Engineer: What is the target?

Analyst: It is a DUF6455 domain-containing protein from Boseongicola, possibly just one domain of it.

Engineer: And the site?

Analyst: A mostly helical surface mixing charged and nonpolar side chains. All structures and outcomes here are computed, and no experiment backs them.

Engineer: The target sequence is: MSTTSKTAHHEQLLERMATRNGADLDLARQSGLIDGTEIVEALVACMGCSDAGGCKSRLDRDVPGFPDYCRNVSMIQRVEALTH

The starting binder, a nanobody numbered sequentially along its chain, is: QVQLVESGGGLVQPGGSLRLSCAASGFTIDYYVMAWFRQAPGKEREGVSWLSGDDGRPTYVDSVKDRFTISRHNANNTVYLQMNMLKPEDTAIYYCAALVDVVDGDGYYIDDYWGQGTQVTVSS

Modelled complex:
Amino acid sequence: MSTTSKTAHHEQLLERMATRNGADLDLARQSGLIDGTEIVEALVACMGCSDAGGCKSRLDRDVPGFPDYCRNVSMIQRVEALTH
Amino acid sequence: QVQLVESGGGLVQPGGSLRLSCAASGFTIDYYVMAWFRQAPGKEREGVSWLSGDDGRPTYVDSVKDRFTISRHNANNTVYLQMNMLKPEDTAIYYCAALVDVVDGDGYYIDDYWGQGTQVTVSS
């Protein structure tokens, strides 16, 4: 358990899901296409997700797309569109 | 020194109400995402409700929508969670959290601060 961040696992899941679907969140944040509030809210939504373990399993098995419970589909698709 | 202190928990009968408070010190809550999480015995901590860091727009998970109301009072540097129509499944330790992103040359990461929690028990 991290003493400086209880969110690091979900941060990695969020970035993996975004990258897998064509969105570079790091680039979008650093270039000002999205702001930090949007990323933090996406993380909080991910931490309220009903099946984070299932999310990791899909990513580890390279299952394409989004699980039906993912709350960040719209944000990720918007970032993908903005960067292409 | 950043500190979040929750209060207002307690024992309540089904259908009752409680109001939780989260008093922040060492920072102003205006630009943080302020959130309530809860953790029931044997379960993972889950988000319940949060306020956007810029405009204060509230969001609720479906299981509490229309029963819980999150608000902030910037003059008091405090966030509240009004919980109505409480059910036994709402029983949990409720945590206040403040989250913000930090950007450096390699990307971004999320900084998070947490209170110690306040117990809410809904039982006959």

How does p.Val33His + p.Asp54Asn + p.Gly105Thr fare?

Analyst: Binder Val33, in CDR1, rests against target Val40 and Glu41. Asp54, in CDR2, lies near the like-charged target Asp35, and Gly105, in CDR3, grazes target Gln30. The calculation disfavors this mutant. It yields no reliable binding geometry, so contacts cannot explain the result. The reference, our running best, remains the starting design.

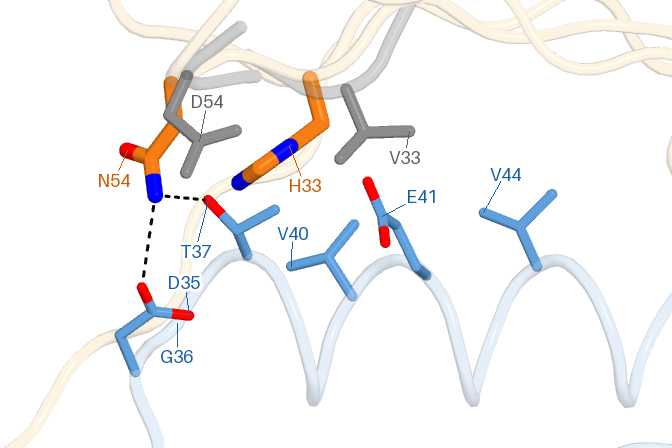
p.Val33His + p.Asp54Asn near target Asp35, Val40 and Glu41, with old side chains gray, new ones orange and target residues blue. Each close-up shows one of several predicted models, with close polar atoms joined by dashes; the description keeps to bonds found in a majority of the models.

Engineer: What about p.Ser52Asn + p.Gly107Trp + p.Ile110Thr?

Analyst: Binder Ser52, in CDR2, hydrogen-bonds to target Glu41. In CDR3, Gly107 skims target Asp26 and Gln30, while Ile110 lies against target Glu11, Val40 and Leu43. This combination is disfavored. Its placement is uncertain, and no one substitution can be blamed.

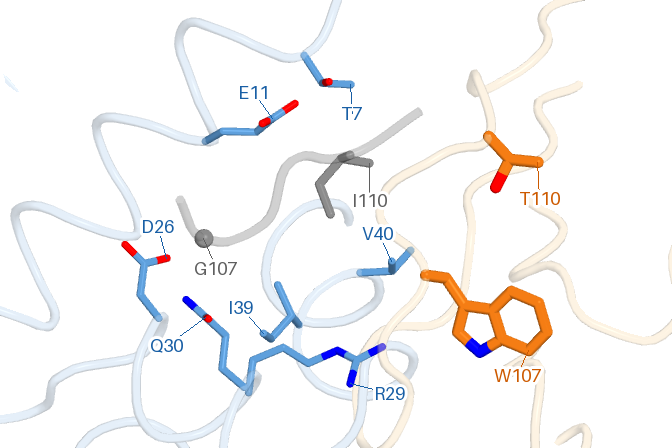
p.Gly107Trp + p.Ile110Thr laid onto the earlier design's pose, near target Glu11, Asp26, Gln30 and Val40.

Engineer: And p.Gly53Gln + p.Asp101Trp + p.Gly107Glu?

Analyst: Binder Gly53, in CDR2, brushes target Thr37 and Glu41, and Gly107 is similarly peripheral. Asp101, in CDR3, forms a salt bridge with target Arg29 and touches Gly36. The calculation rates the mutant about level with the reference, which stays. Gln53 hydrogen-bonds to target Thr37, Trp101 covers target Arg29, Gly36, Ile39 and Val40, and Glu107 finds no steady partner. The gains may be offset by losing the salt bridge and binder Tyr108's contact with target Ile39.

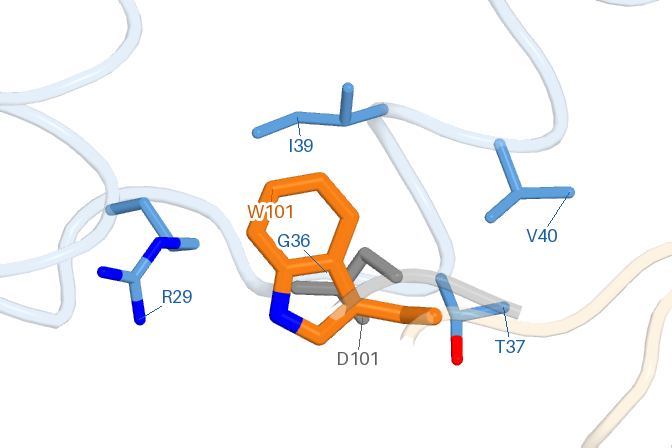
p.Asp101Trp beside target Arg29, Gly36, Ile39 and Val40.

Engineer: What does p.Asp101Leu do?

Analyst: It replaces that same binder aspartate, the partner of target Arg29 and neighbor of Gly36. The calculation favors it, and it becomes the reference. Leu101 touches both of those residues and adds target Ile39, although binder Tyr108 loses Arg29. An exposed salt bridge competes with water and often contributes little, so covering nonpolar surface is probably worth more here.

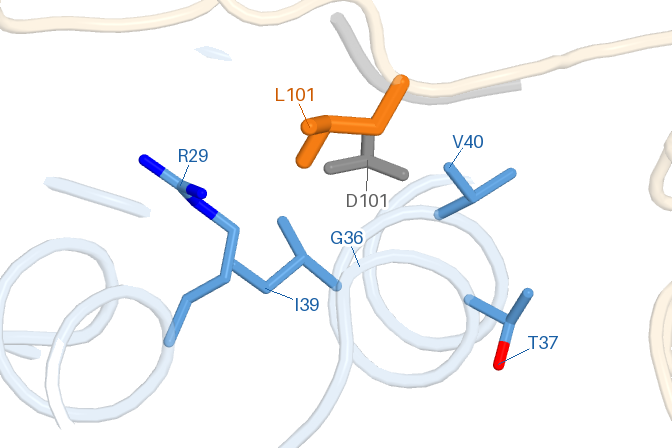
p.Asp101Leu beside target Arg29, Gly36 and Ile39.

Engineer: How about p.Tyr108Leu?

Analyst: Binder Tyr108, in CDR3, now leans on target Asp26 and Ile39. The substitution is disfavored. Leu108 keeps target Asp26 and picks up Arg29 but misses Ile39, suggesting that the longer aromatic side chain is useful for reaching that nonpolar residue.

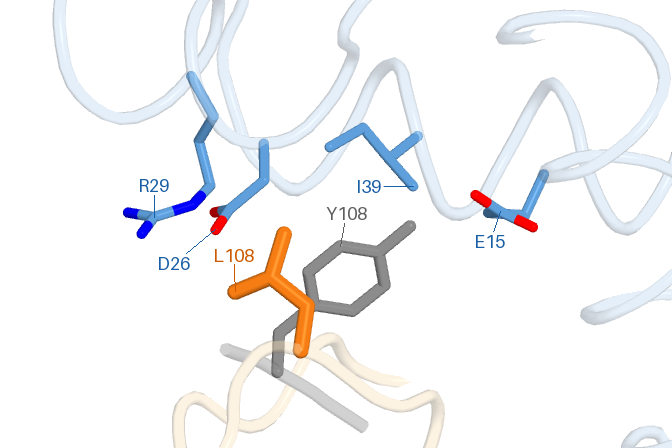
p.Tyr108Leu near target Asp26, Arg29 and Ile39.

Engineer: What happens with p.Ser52Pro + p.Ile110Leu + p.Asp112Arg?

Analyst: Binder Ser52 bonds to target Glu41, Ile110 meets target Glu11, Val40 and Leu43, and Asp112, in CDR3, sits against target Thr7. The calculation strongly disfavors this mutant. No dependable pose emerges. Proline removes the hydroxyl and could distort CDR2, but its effect is not isolated.

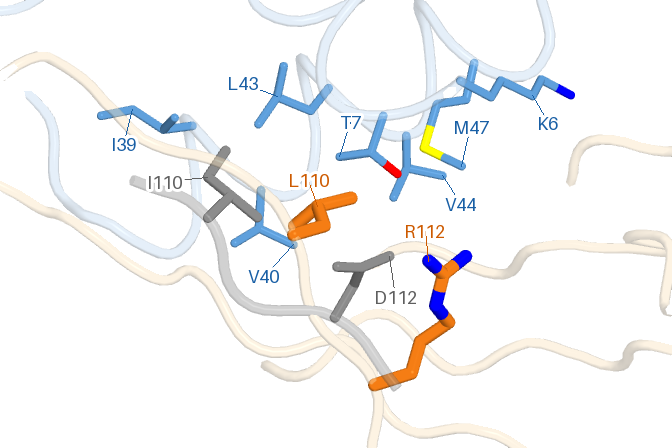
p.Ile110Leu + p.Asp112Arg near target Thr7, Val40 and Leu43.

Engineer: And p.Trp50Ile + p.Leu99Tyr?

Analyst: Binder Trp50, in CDR2, covers target Val44 and Ala45, and Leu99, in CDR3, also touches Val44. The pair comes out disfavored. Ile50 keeps those partners, Tyr99 reaches target Val40, Val44 and Met47, and hydrogen bonds appear to target Thr3, Thr7 and Gly48. However, binder framework Trp114 loses target Lys6 and Met47. That loss, or the smaller side chain at 50, may outweigh the additions.

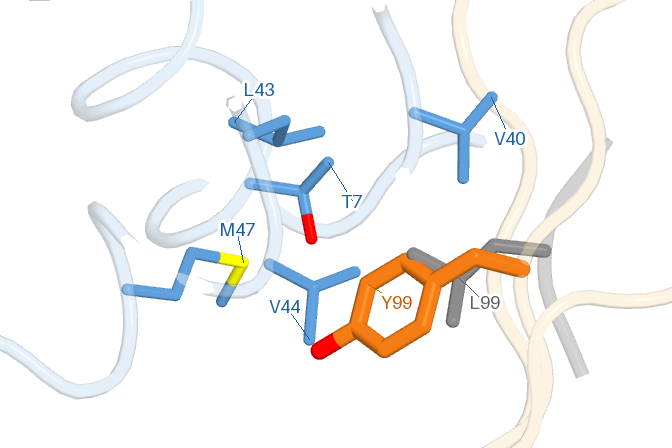
p.Leu99Tyr near target Val40, Val44 and Met47.

Engineer: What of p.Asp54Leu + p.Gly107Ala?

Analyst: Binder Asp54 sits near target Asp35, and Gly107 just reaches target Asp26 and Arg29. The calculation is essentially indifferent, so the reference stands. Leu54 has no lasting contact, and Ala107 only grazes target Asp26. Both positions seem marginal, and the repulsion between the aspartates is probably mild.

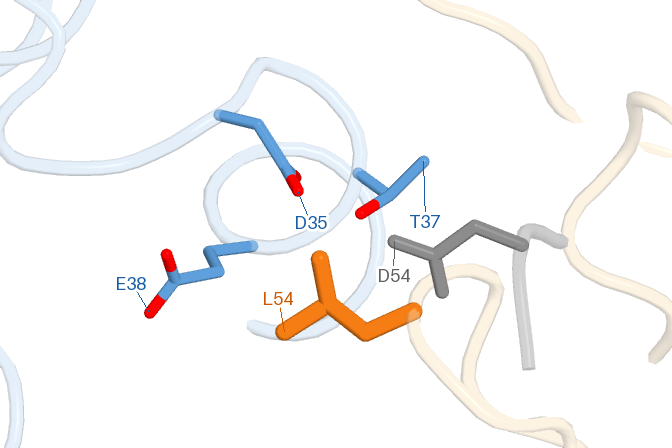
p.Asp54Leu near target Asp35, Thr37 and Glu38.

Engineer: How does p.Ser52Gln + p.Asp112Arg compare?

Analyst: The binder's serine bonds to target Glu41, and its aspartate touches target Thr7. This mutant is disfavored by the calculation. Gln52 retains the bond and adds target Thr37, while Arg112 keeps target Thr7 and forms a salt bridge with Glu11. Binder Trp114 loses target Lys6, but these mostly attractive changes do not readily explain the outcome.

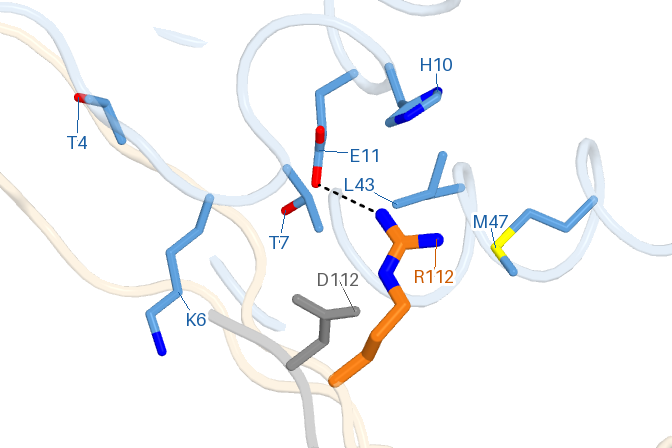
p.Asp112Arg near target Lys6, Thr7 and Glu11.

Engineer: And p.Leu99Ile + p.Leu101Phe + p.Val103Phe?

Analyst: In the binder's CDR3, Leu99 touches target Val44, Leu101 meets target Arg29, Gly36 and Ile39, and Val103 brushes Arg29. The calculation disfavors the set. Ile99 trades target Val44 for Val40, Phe101 keeps leucine's partners, and Phe103 settles against target Arg29. Binder Tyr108 again loses target Ile39, so the added bulk may crowd the loop.

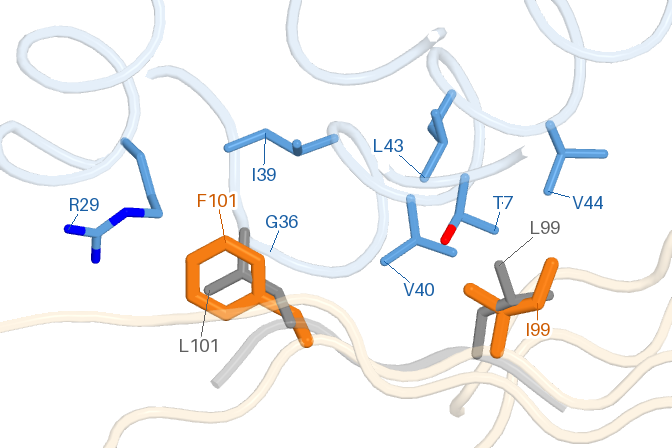
p.Leu99Ile + p.Leu101Phe near target Arg29, Ile39, Val40 and Val44.

Engineer: What about p.Ser52Asp + p.Leu101Tyr?

Analyst: Binder Ser52 bonds to target Glu41, and Leu101 spans target Arg29, Gly36 and Ile39. Together the substitutions are disfavored. Tyr101 adds target Val40 and hydrogen bonds to Asp26 and Arg29, but Asp52 brings a negative charge against target Glu41. Repulsion is a plausible cost. So is binder Tyr108 losing target Ile39, as in the other mutants with an aromatic residue at 101.

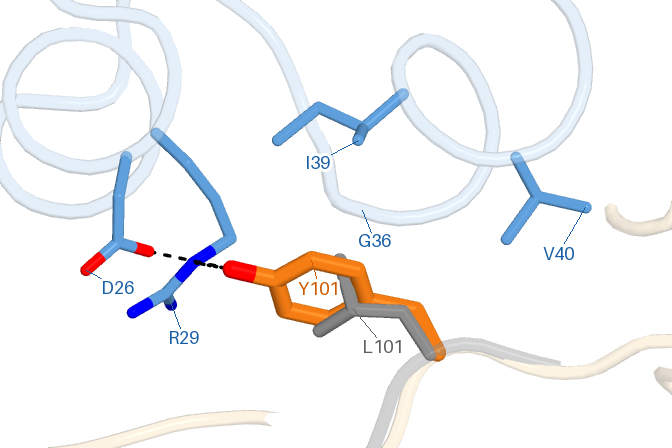
p.Leu101Tyr near target Asp26, Arg29, Ile39 and Val40.

Engineer: How does p.Asp54Gly + p.Ile110Glu fare?

Analyst: Binder Asp54 neighbors target Asp35, and Ile110 rests on target Glu11, Val40 and Leu43. This mutant is heavily disfavored, and the prediction cannot place it with confidence. A carboxylate would seem ill suited beside a glutamate and nonpolar residues, though it is not tested alone.

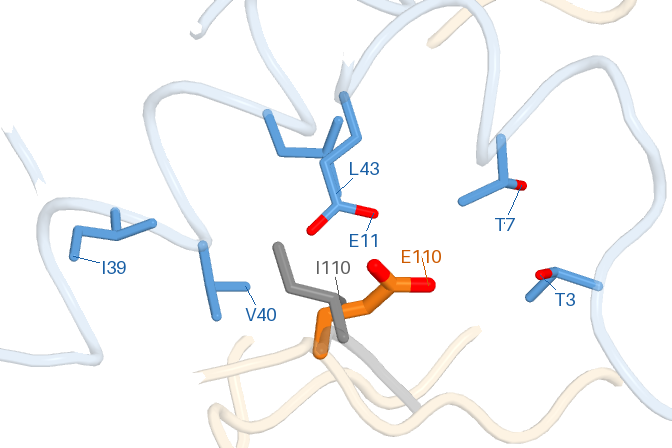
p.Ile110Glu near target Glu11, Val40 and Leu43.

Engineer: And p.Trp50Phe + p.Ser52Ala + p.Tyr108Asn?

Analyst: Binder Trp50 covers target Val44 and Ala45, Ser52 bonds to target Glu41, and Tyr108 meets target Asp26 and Ile39. The calculation disfavors this by a wide margin. No trustworthy arrangement is found. Shrinking both aromatic residues while removing a hydrogen-bonding group may take away too much at once.

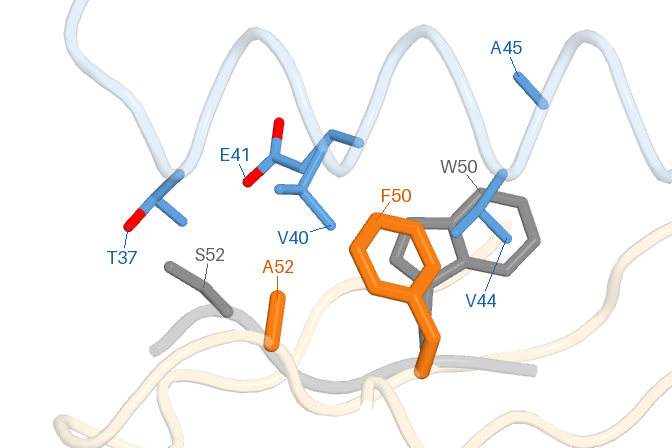
p.Trp50Phe + p.Ser52Ala near target Glu41, Val44 and Ala45.

Engineer: What does p.Leu99Pro do?

Analyst: Binder Leu99 lies against target Val44. The result is about even, leaving the reference unchanged. Pro99 touches target Val40 as well as Val44, while binder Ile110 loses Val40. The nonpolar coverage appears simply to be redistributed.

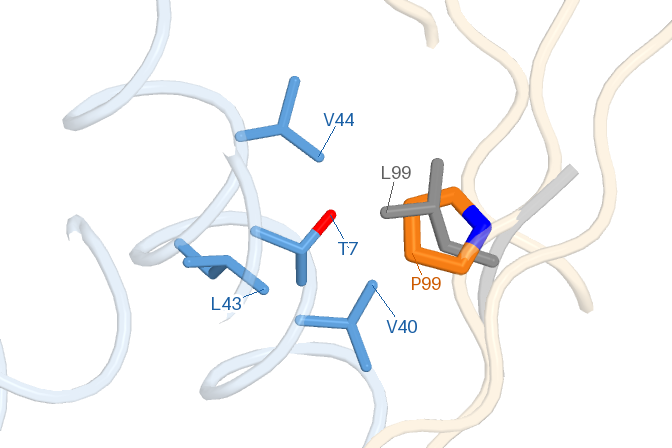
p.Leu99Pro near target Val40 and Val44.

Engineer: How about p.Ser52Arg + p.Ile110Thr?

Analyst: Binder Ser52 has its bond to target Glu41, and Ile110 its contacts with target Glu11, Val40 and Leu43. The pair is favored by the calculation and becomes the reference. Arg52 forms salt bridges with target Asp35 and Glu41 and lies along Thr37. Thr110 keeps target Leu43, touches Thr7 and hydrogen-bonds to Glu11 and, through backbone, to Thr3. Binder Leu101 trades target Arg29 for Val40, and Trp114 loses target Lys6. A long, positive side chain plausibly suits this acidic patch, but neither substitution earns sole credit.

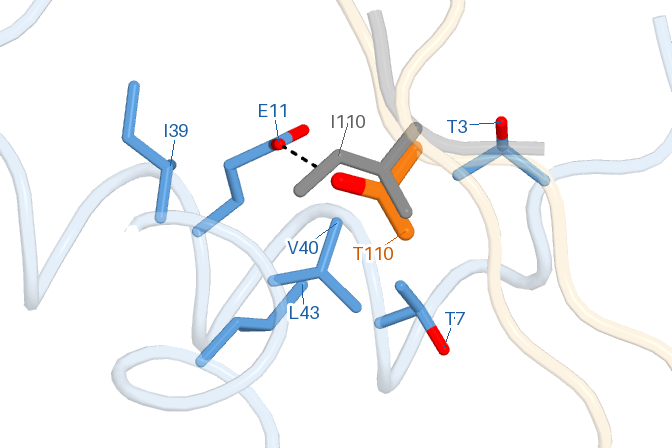
p.Ile110Thr near target Thr3, Thr7, Glu11 and Leu43.

Engineer: And p.Asp54Gly + p.Thr110Ile + p.Asp112Glu?

Analyst: Binder Asp54 now has no steady partner, Thr110 makes the contacts just described, and Asp112 hydrogen-bonds to target Thr4 and Thr7. The calculation favors this mutant, making it the reference. Gly54 makes no lasting contact, and Ile110 again meets target Glu11, Val40 and Leu43. Glu112 hydrogen-bonds to target Ser5 and Thr7 and to the backbone of Lys6 and Thr7. Binder Trp50 gains a bond to target Glu41, and Gly53 a backbone bond to target Thr37, though Leu99 and Leu101 lose target Val44 and Val40, respectively. Glutamate's longer reach and the restored isoleucine may both help.

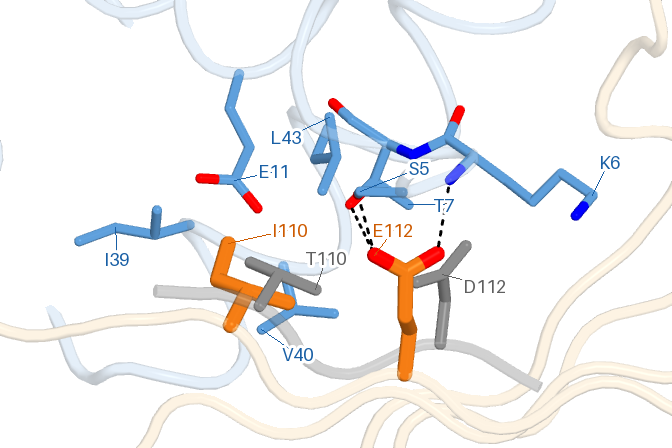
p.Thr110Ile + p.Asp112Glu near target Ser5, Lys6, Thr7, Glu11, Val40 and Leu43.

Engineer: What happens with p.Ile110Pro?

Analyst: Binder Ile110 is back against target Glu11, Val40 and Leu43. Proline is disfavored here. It keeps target Glu11 and Leu43 and adds Thr7 and a backbone bond to Thr3, but misses Val40. Binder Arg57 gains a salt bridge with target Glu41, while Trp50 loses its bond there and Leu101 loses target Arg29. The rigid ring may shift the loop and the fit around it.

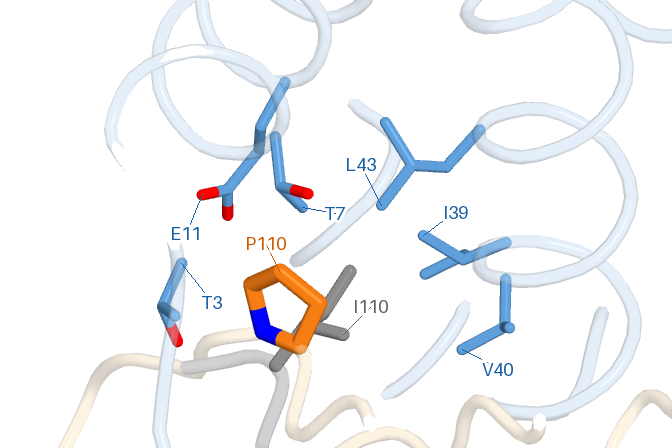
p.Ile110Pro near target Thr3, Glu11, Val40 and Leu43.

Engineer: And p.Gly53Ala?

Analyst: Binder Gly53 makes a backbone hydrogen bond to target Thr37. The calculation shows no clear preference, and the reference is kept. Ala53 only skims target Thr37, and binder Arg52 loses its salt bridge with target Asp35, suggesting that these particular links are dispensable.

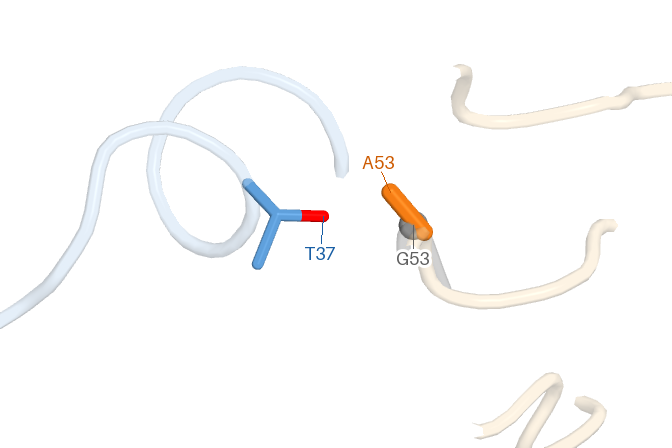
p.Gly53Ala beside target Thr37.

Engineer: Which design is best overall?

Analyst: The one carrying p.Ser52Arg + p.Asp54Gly + p.Asp101Leu + p.Asp112Glu. The calculation strongly favors it over the start, though its predicted interface is only moderately confident. Its sequence is: QVQLVESGGGLVQPGGSLRLSCAASGFTIDYYVMAWFRQAPGKEREGVSWLRGGDGRPTYVDSVKDRFTISRHNANNTVYLQMNMLKPEDTAIYYCAALVLVVDGDGYYIDEYWGQGTQVTVSS

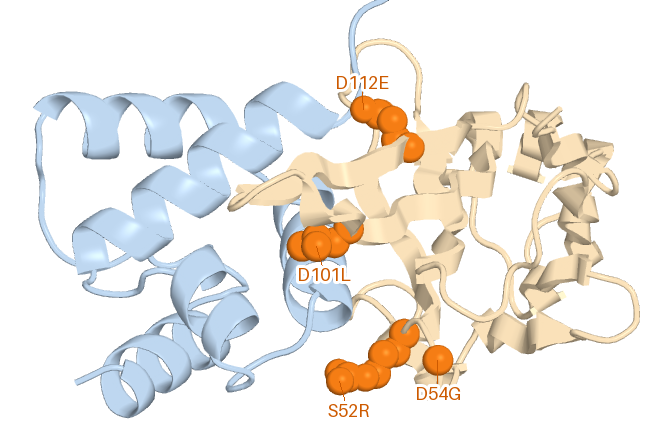
The whole final complex, with the target pale blue, the binder pale orange and side chains that differ from the start as orange spheres.

Engineer: So what does this target want from a binder?

Analyst: The predictions favor nonpolar coverage of the helix bearing target Ile39, Val40, Leu43, Val44 and Met47. Single substitutions give the clearest support: at binder positions, leucine over aspartate at 101, tyrosine over leucine at 108, and isoleucine over proline at 110. Binder Phe37, Trp50 and Trp114 complete that surface with aromatic rings.

At the edges, they favor designs with a long, positive binder Arg52 facing target Asp35, Glu38 and Glu41, and with binder Glu112 accepting hydrogen bonds from target Ser5 through Thr7. Both arrive with other substitutions, so their individual worth is less certain. Binder positions 53, 54, 99 and 107 tolerate some variation.

On similarly combined evidence, the predictions argue against acidic side chains at binder 52 or 110, arginine at 112, shrinking Trp50, and aromatic bulk at 101, which accompanies the loss of Tyr108's contact with target Ile39.